The target is urease accessory protein UreE from Prochlorococcus marinus.

Target sequence: MRMNKQIVVTDWIKEKPRLGSFLKLTLTSDERKILRGKRLTDCDQEIILQLPRNGKLNDGDILSTNESNFYVEIIAKTEDLIEISSNSKNELIKTAYHLGNRHVEVEIEEDILLTKSDYVIENMLKNFKVDIVNTQKKFSPEKGAHSHD

Starting binder sequence: GKTQLDKLVEIFNKRNNAIAEAISGVDPSVVDAAMKIMNKFYDRQVKIVEKVEAREKRGEGISEELLKEIKALMKEEDEFLELLRELGRLAQQ

The two are predicted to dock like this:
């Protein structure tokens, strides 16, 4: 197999360059945890992630590549989520604690919690004094307590 | 609003994305050569953008000479894009 020139994604950059080819890469929350390997961009361009292991991919991230005119823009994919709310902040806090204790990924917003749609989790939530709504949103879960660099 | 520089950058970026999409459709054996050609277009875009920016800072619009450079570049980009799209169609046969 001959070596083909590949677009290799190497680093985060802080400012979006003014000019270039901006390849969009739409990824789920789970996919954004994986910093190495082959990906297909939204336009079916093959790229290879070789990012430092001490990061994660977030919505809006701009990544540099081994090609000076190519950049990758990360887009958080819309996912099926459960939106959890309550008139009682204490009940919402208790719910977040129990979900965390079960290693369920949770996004914490000011007045709601978000988690991935899961029938087991939905049934468990019936035991709490919360309201749930199925929704489709970008998911940015909180970093876990035992996450490593 | 948008300045002439902002509009030009948007045009170049749209053209760059169209070429990148077309490259994804060609046979892998020609991708390296195609990317080298694209990089040469990018280098010319950078120089044109720098010239337009410098003129805007002096309160000047795009000169006739600079417009000719832009038109020549875009003609070459159009020809390249058409070639890539034809190569992509052939790769599907």
């Amino acid at each position: 197999m001959r070596m083909n020139k590949q677009i290799v994604v190497t680093d985060w950059i802080k400012e979006k360059p003014r000019l270039g080819s901006f390849l969009k890469l739409t990824l789920t929350s789970d996919e954004r945890k994986i910093l190495r390997g082959k990906r297909l961009t939204d336009c079916d361009q093959e790229i290879i992630l070789q990012l430092p292991r001490n990061g994660k991919l977030n919505d809006g991230d701009i990544l540099s590549t081994n090609e000076s005119n190519f950049y990758v823009e990360i887009i958080a994919k819309t996912e099926d989520l459960i939106e959890i709310s309550s008139n009682s902040k204490n009940e919402l806090i208790k719910t977040a604690y129990h979900l965390g204790n079960r290693h369920v990924e949770v996004e914490i917003e000011e007045d709601i919690l978000l988690t991935k749609s899961d029938y087991v989790i939905e049934n468990m939530l019936k035991n709490f004094k919360v309201d749930i709504v199925n929704t489709q949103k970008k998911f940015s879960p909180e970093k876990g307590a035992h996450s490593h660099d | 609003g948008k300045t002439q520089l902002d509009k030009l950058v948007e045009i170049f970026n749209k053209r760059n994305n169209a070429i990148a999409e077309a490259i994804s459709g060609v046979d892998p054996s020609v991708v390296d050569a195609a990317m080298k050609i694209m990089n040469k277009f990018y280098d010319r875009q950078v120089k044109i953008v720098e010239k337009v920016e410098a003129r805007e800072k002096r309160g000047e619009g795009i000169s006739e000479e600079l417009l000719k450079e832009i038109k020549a570049l875009m003609k070459e980009e159009d020809e390249f894009l058409e070639l890539l799209r034809e190569l992509g169609r052939l790769a599907q046969q």

All structures and binding outcomes described here are computed predictions, and none comes from an assay.

## Mutant 1

Would V9A, V26A, M35F and Q45R together be predicted to mature affinity?

Result: No, predicted affinity erodes sharply, and the starting design remains the parent. In the parent, binder Val9 rests against target Arg18, and binder Met35 against target Ile7, Glu67 and Phe70. Alanine offers less surface than valine, and a rigid ring may not fit where a flexible methionine does. The mutant cannot be placed reliably on the target, however, and no single mutation can be blamed.

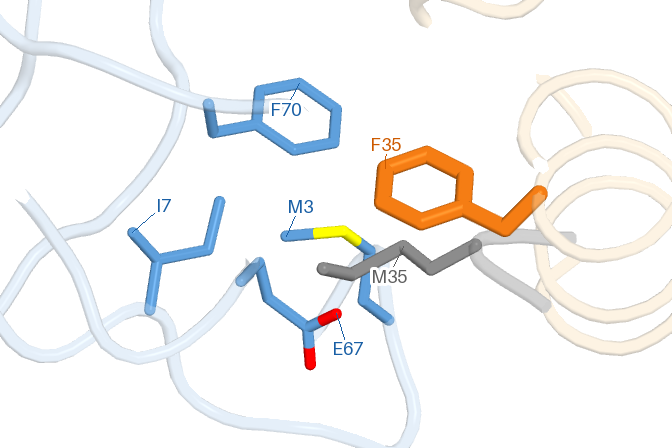
M35F beside target Met3, Ile7, Glu67 and Phe70, with the old side chain gray, the new one orange and target residues blue. Throughout, dashed lines are the polar contacts of just the one model drawn; the text goes by what most predictions agree on, which may be fewer bonds.

## Mutant 2

Should we expect Y42K to leave binding intact, or change it?

Result: The prediction is a change for the worse. Tyr42, on the binder's second helix, touches target Leu19, Gly20 and Asn69, while lysine keeps only Asn69. Binder Asn16 also trades packing against target Ser21 for a backbone hydrogen bond. The lost surface, the added charge or both may underlie the decline.

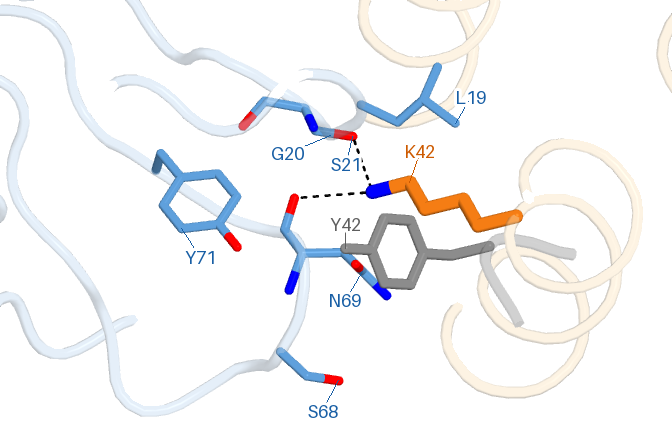
Y42K beside target Leu19, Gly20 and Asn69.

## Mutant 3

Does K36A cost us anything in predicted binding?

Result: No cost; modelled binding holds, and the parent is kept. Neither lysine nor alanine at this second-helix position makes lasting contact with the target, which probably explains the tolerance. Binder Asp32 picks up contacts with target Asn4 and the Lys5 backbone, to no evident benefit.

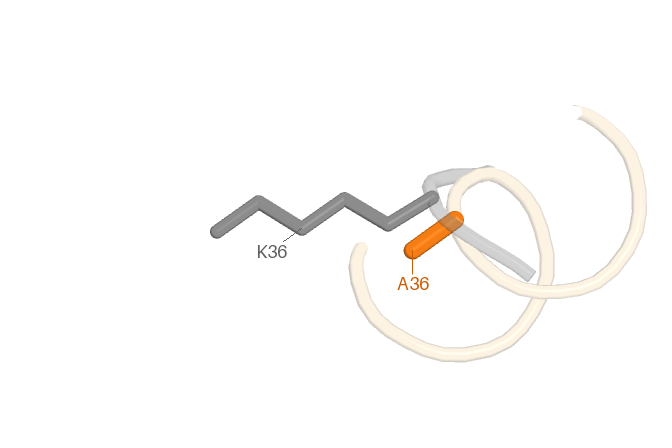
K36A, with no target residue near enough to draw.

## Mutant 4

Choose one label for N13I, N17M, E21A and Y42G together: beneficial, detrimental, or neutral?

Result: Strongly detrimental to predicted binding. On the binder's first helix, Asn13 hydrogen-bonds to the target backbone at Arg18 and Gly20, and Asn17 does so at Phe22. Isoleucine and methionine side chains cannot make such bonds. The other mutations strip away side chains that touch target Cys43 and the Leu19 and Asn69 loops. Any of these could contribute, and no dependable bound model emerges.

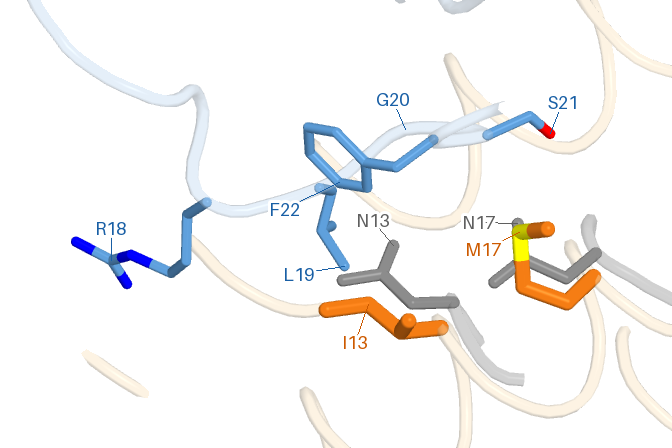
N13I and N17M along target residues Arg18 to Phe22.

## Mutant 5

Would V9I, P28E, M38H and Y42V count as an affinity-maturing set in the model?

Result: Yes, predicted affinity matures, and this mutant becomes the parent with all four mutations. Binder Ile9 keeps the contact with target Arg18, and binder Glu28 leans on target Asn4, which proline only grazed. Binder His38 preserves methionine's contact with target Phe70 and adds a hydrogen bond to target Ser21, its ring offering both a flat face and polar nitrogens.

Binder Val42 touches only target Asn69, just as lysine did, so tyrosine's wider reach is dispensable in this combination. Binder Asn39 now touches target Ser68 and hydrogen-bonds to Asn69, and binder Asn16 again swaps packing for a backbone bond to target Ser21. The gain cannot be assigned to one mutation.

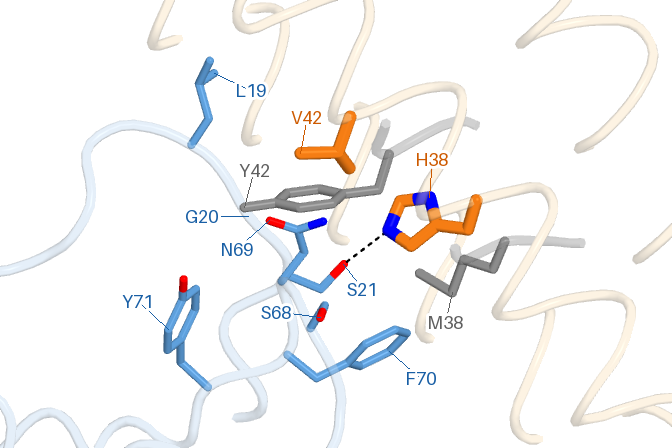
Y42V and M38H near target Ser21, Ser68, Asn69 and Phe70.

## Mutant 6

Is D32E expected to change binding, or leave it intact?

Result: It leaves predicted binding intact and is not carried forward. In the current parent, second-helix Asp32 forms a salt bridge with target Lys5. The longer glutamate still lies against that lysine but no longer makes the bridge, suggesting that this ion pair contributes little by itself.

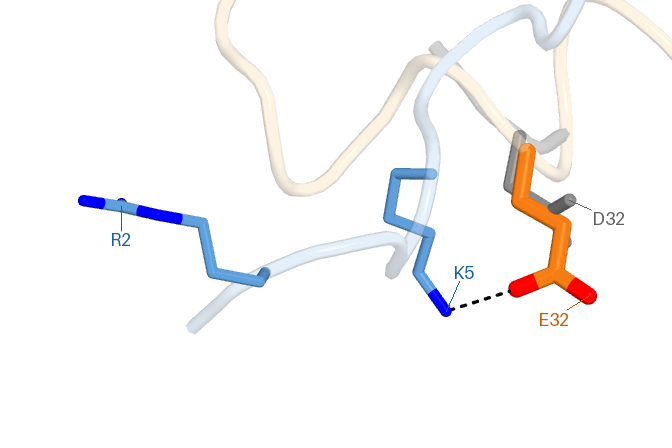
D32E beside target Arg2 and Lys5.

## Mutant 7

Do F12H, D32G, Q45R and E53D together cost any predicted binding?

Result: Yes, much of the predicted binding is lost. In the parent, binder Phe12 sits against target Leu19, binder Gln45 brushes it, and binder Asp32 and Glu53 pair with target Lys5 and Arg18, respectively. The mutations put more polar groups near the leucine, remove one acid and shorten the other. Glycine may also loosen the helix. Without a trustworthy bound structure, these remain possible causes only.

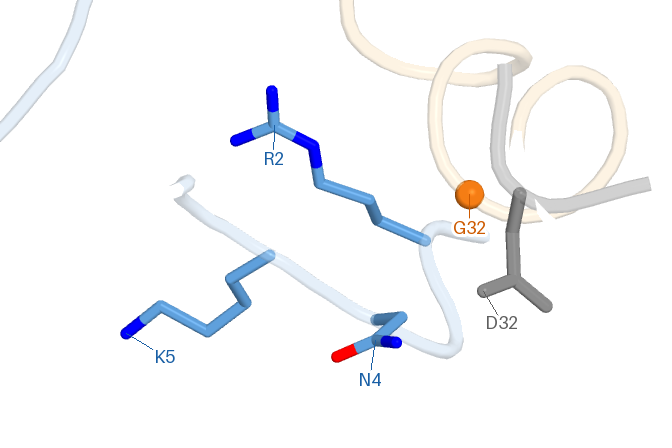
D32G near target Arg2, Asn4 and Lys5.

## Mutant 8

Which label fits E28Q: beneficial, detrimental, or neutral?

Result: Neutral in the prediction, so the parent keeps Glu28. At the start of the binder's second helix, glutamine maintains the contact with target Asn4 and adds a hydrogen bond to the target Lys5 backbone. The negative charge appears unnecessary, and an extra hydrogen bond need not improve a design.

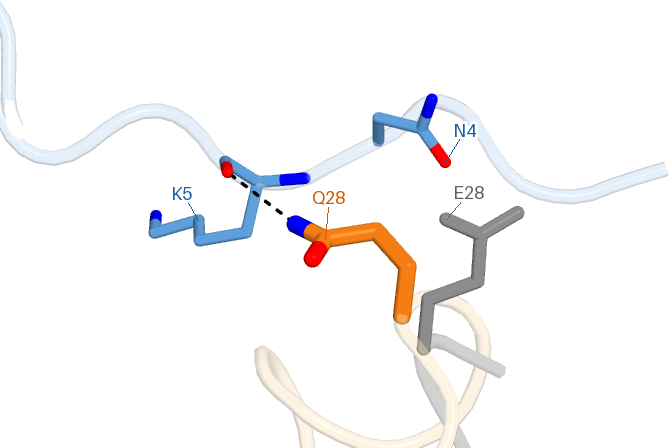
E28Q beside target Asn4 and Lys5.

## Mutant 9

Would N16W, A20L, E21Q and D32T together be expected to mature affinity?

Result: No, they severely erode predicted affinity. Binder Asn16 lies against target Gly20 and hydrogen-bonds with Gly20 and Ser21, while binder Ala20 skims target Ser21, Leu23 and Phe70. Tryptophan and leucine may crowd this close approach. Threonine also removes the charge facing target Lys5, whereas binder Glu21 has little contact to lose. The model finds no convincing placement, and the effects cannot be separated.

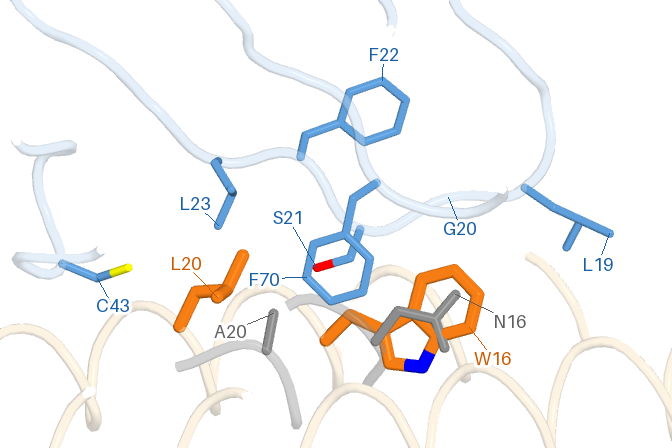
N16W and A20L near target Gly20, Ser21, Leu23 and Phe70.

## Mutant 10

Should we expect A20D to preserve binding, or alter it?

Result: Predicted binding is preserved, and the parent stands. On the first helix, aspartate reaches farther than alanine, hydrogen-bonding to target Ser21 and touching Leu23. Binder Asp43 also gains a bond to target Asn69. In exchange, binder Asn16 and Asn17 lose their hydrogen bonds to target Ser21 and Phe22, and binder Asp32 loses its salt bridge. Gains and losses plausibly cancel.

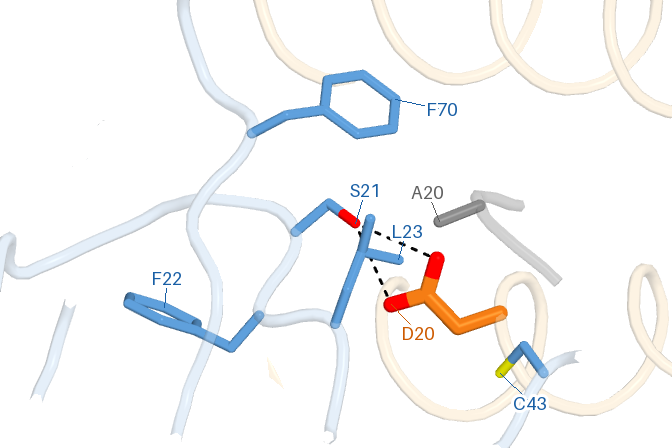
A20D beside target Ser21, Phe22 and Leu23.

## Mutant 11

Is there a predicted binding cost to combining I9N, F12M, N13D and V49F?

Result: Yes, the computed loss is large. All four binder positions meet the same target loop: Ile9 touches target Arg18, while Phe12, Asn13 and Val49 surround target Leu19. Aspartate lacks asparagine's ability to donate a hydrogen bond to a backbone carbonyl, and phenylalanine may overfill valine's space. Both ideas are tentative, since the mutant has no well-defined bound arrangement.

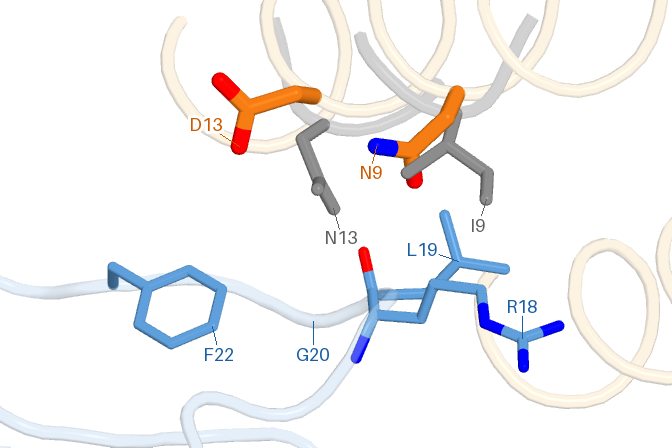
N13D and I9N near target Arg18, Leu19, Gly20 and Phe22.

## Mutant 12

Is the combination of F12L, D32E, N39P and Q45N beneficial, detrimental, or neutral?

Result: Highly detrimental, by prediction. Binder Leu12 still meets target Leu19, and Asn45 stays at its fringe. Binder Pro39, however, loses asparagine's hydrogen bond to target Asn69 and most of its contact with Ser68. Binder Glu32 and Asn16 disengage from target Lys5 and Gly20, respectively. Proline inside a helix breaks the backbone hydrogen-bond pattern, making it a reasonable suspect, though it is not tested alone.

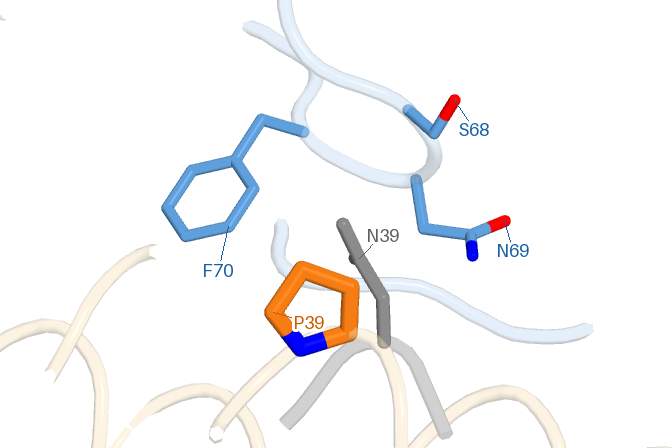
N39P beside target Ser68, Asn69 and Phe70.

## Mutant 13

Would the model consider S24Y an affinity-maturing change?

Result: Yes, it matures predicted affinity, and this mutant becomes the parent. Ser24, near the end of the binder's first helix, hydrogen-bonds to the target Cys43 backbone and touches target Gln45. Tyrosine spreads across target Met3, Ile7, Gln45 and Glu46, and bonds to the Glu46 backbone instead. It probably suits this patch because it covers nonpolar surface while still offering a hydroxyl. Binder Asn13 and Ala20 also settle against target Phe22 and Phe70, respectively, although binder Asn39 leaves target Ser68.

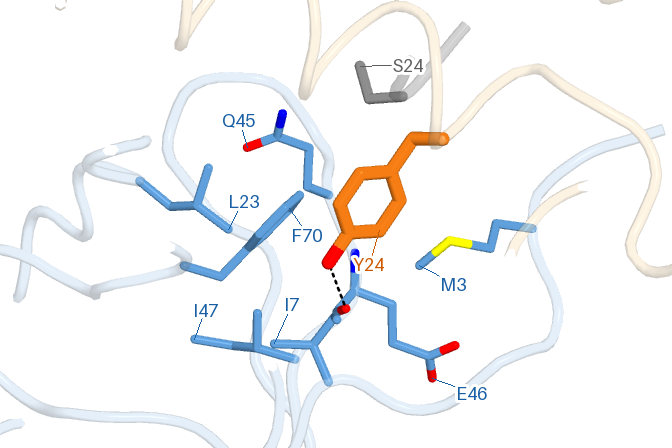
S24Y among target Met3, Ile7, Gln45 and Glu46.

## Mutant 14

Should E21K, V42T, V49I and Q92K be expected to leave binding intact, or change it?

Result: They change predicted binding greatly for the worse. Binder Thr42 still touches target Asn69, and binder Ile49 still touches target Leu19. Binder position 21 remains marginal, and position 92, on the third helix, has no stable contact before or after. The contacts do not explain this result.

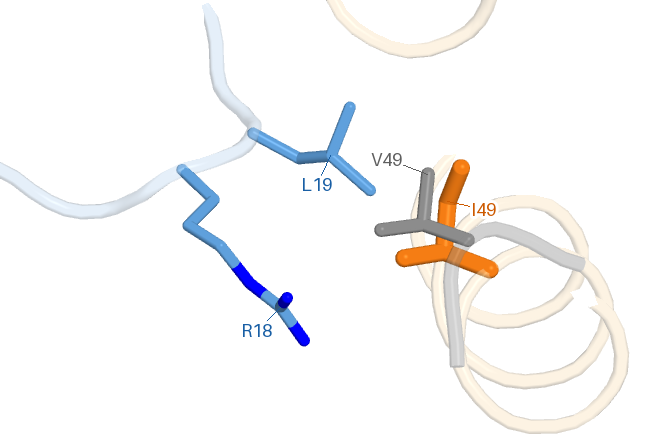
V49I beside target Arg18 and Leu19.

## Mutant 15

Does N17Q cost anything in modelled binding?

Result: Yes, modelled binding falls steeply. Binder Asn17 hydrogen-bonds to the backbone of Phe22 in a target strand, whereas glutamine makes only glancing contact. Binder Asn13 also loses its packing on Phe22, and binder Asn39 regaining target Ser68 does not compensate. Glutamine carries the same amide one carbon farther out, so geometry appears to matter. A20D lost this bond without a penalty in an earlier parent, perhaps because it supplied replacement bonds.

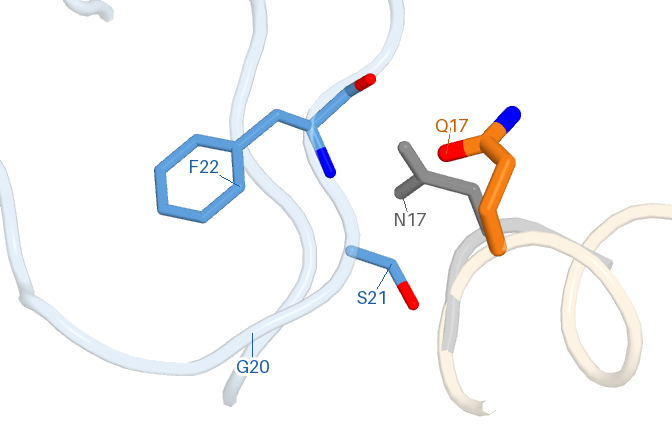
N17Q beside target Gly20, Ser21 and Phe22.

## Mutant 16

Choose one label for F12L: beneficial, detrimental, or neutral?

Result: Neutral for predicted binding, and the parent keeps Phe12. Leucine at this first-helix position meets target Leu19 as phenylalanine does, so nonpolar bulk seems sufficient without an aromatic ring. This also makes F12L a less likely cause of the decline in mutant 12.

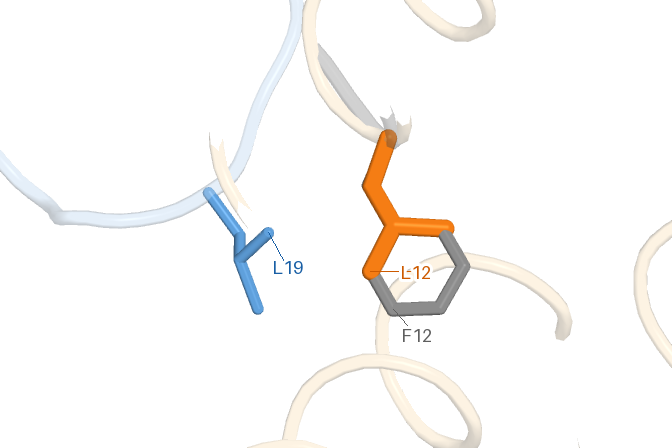
F12L beside target Leu19.

## Mutant 17

Would F12L, Y24N, V26L and E53Y together mature predicted affinity?

Result: No, predicted affinity erodes heavily, and the parent is retained. Binder Asn24 touches only target Gln45, giving up tyrosine's broad coverage and backbone bond. Binder Tyr53 scarcely contacts target Arg18 and cannot replace glutamate's salt bridge. Binder Leu12 keeps its contact and loop residue Leu26 stays peripheral, so positions 24 and 53 are the likelier causes, in unknown proportion.

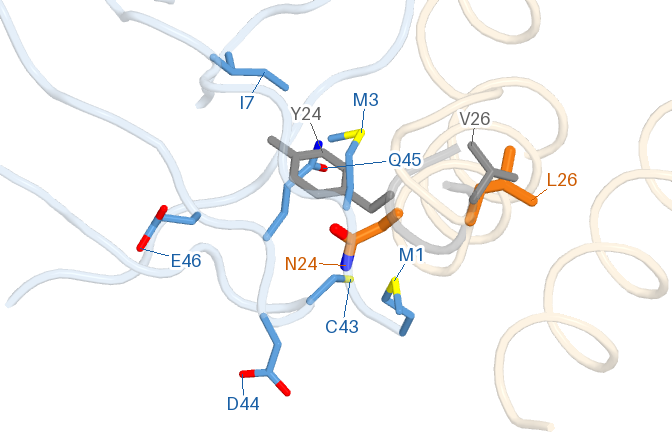
Y24N and V26L near target Met3, Ile7, Gln45 and Glu46.

## What the target favors

The best design is mutant 13, which carries V9I, S24Y, P28E, M38H and Y42V. It is predicted to bind far better than the starting design, and its interface is modelled with confidence.

Final binder sequence: GKTQLDKLIEIFNKRNNAIAEAIYGVDESVVDAAMKIHNKFVDRQVKIVEKVEAREKRGEGISEELLKEIKALMKEEDEFLELLRELGRLAQQ

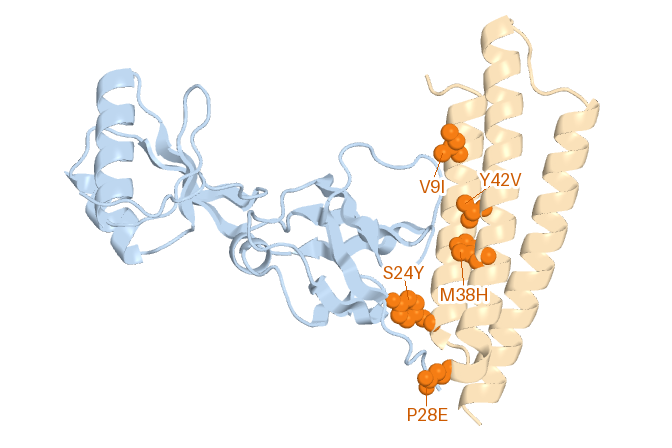
The final complex, with the target pale blue, the binder pale orange and side chains that differ from the start as orange spheres.

The predictions favor a first helix that meets the target backbone from Arg18 to Phe22 with short amides: binder Asn13, Asn16 and Asn17. The evidence is most direct at position 17, where even glutamine is costly. They also favor tyrosine at binder position 24, covering target Met3 and Ile7 while bonding to the Glu46 backbone. This is the only gain traced to a single mutation.

Around target Leu19, the favored design places nonpolar side chains: phenylalanine or leucine at binder position 12, with Val46 and Val49. Target Arg18 receives packing from binder Ile9 and a salt bridge from binder Glu53. On the second helix, Met35, His38, Asn39 and Val42 offer mixed packing and hydrogen bonding to target Ser21, Glu67, Asn69 and Phe70, though support for these residues comes from combined mutations. Binder positions 20, 28, 32 and 36 each tolerate the single substitution tried.

The predictions argue against lengthening binder Asn17 or placing lysine at position 42. Less directly, they discourage removing the first helix's hydrogen-bond donors, crowding position 16, shrinking Tyr24, giving up the Glu53 salt bridge, and putting proline or glycine within the second helix.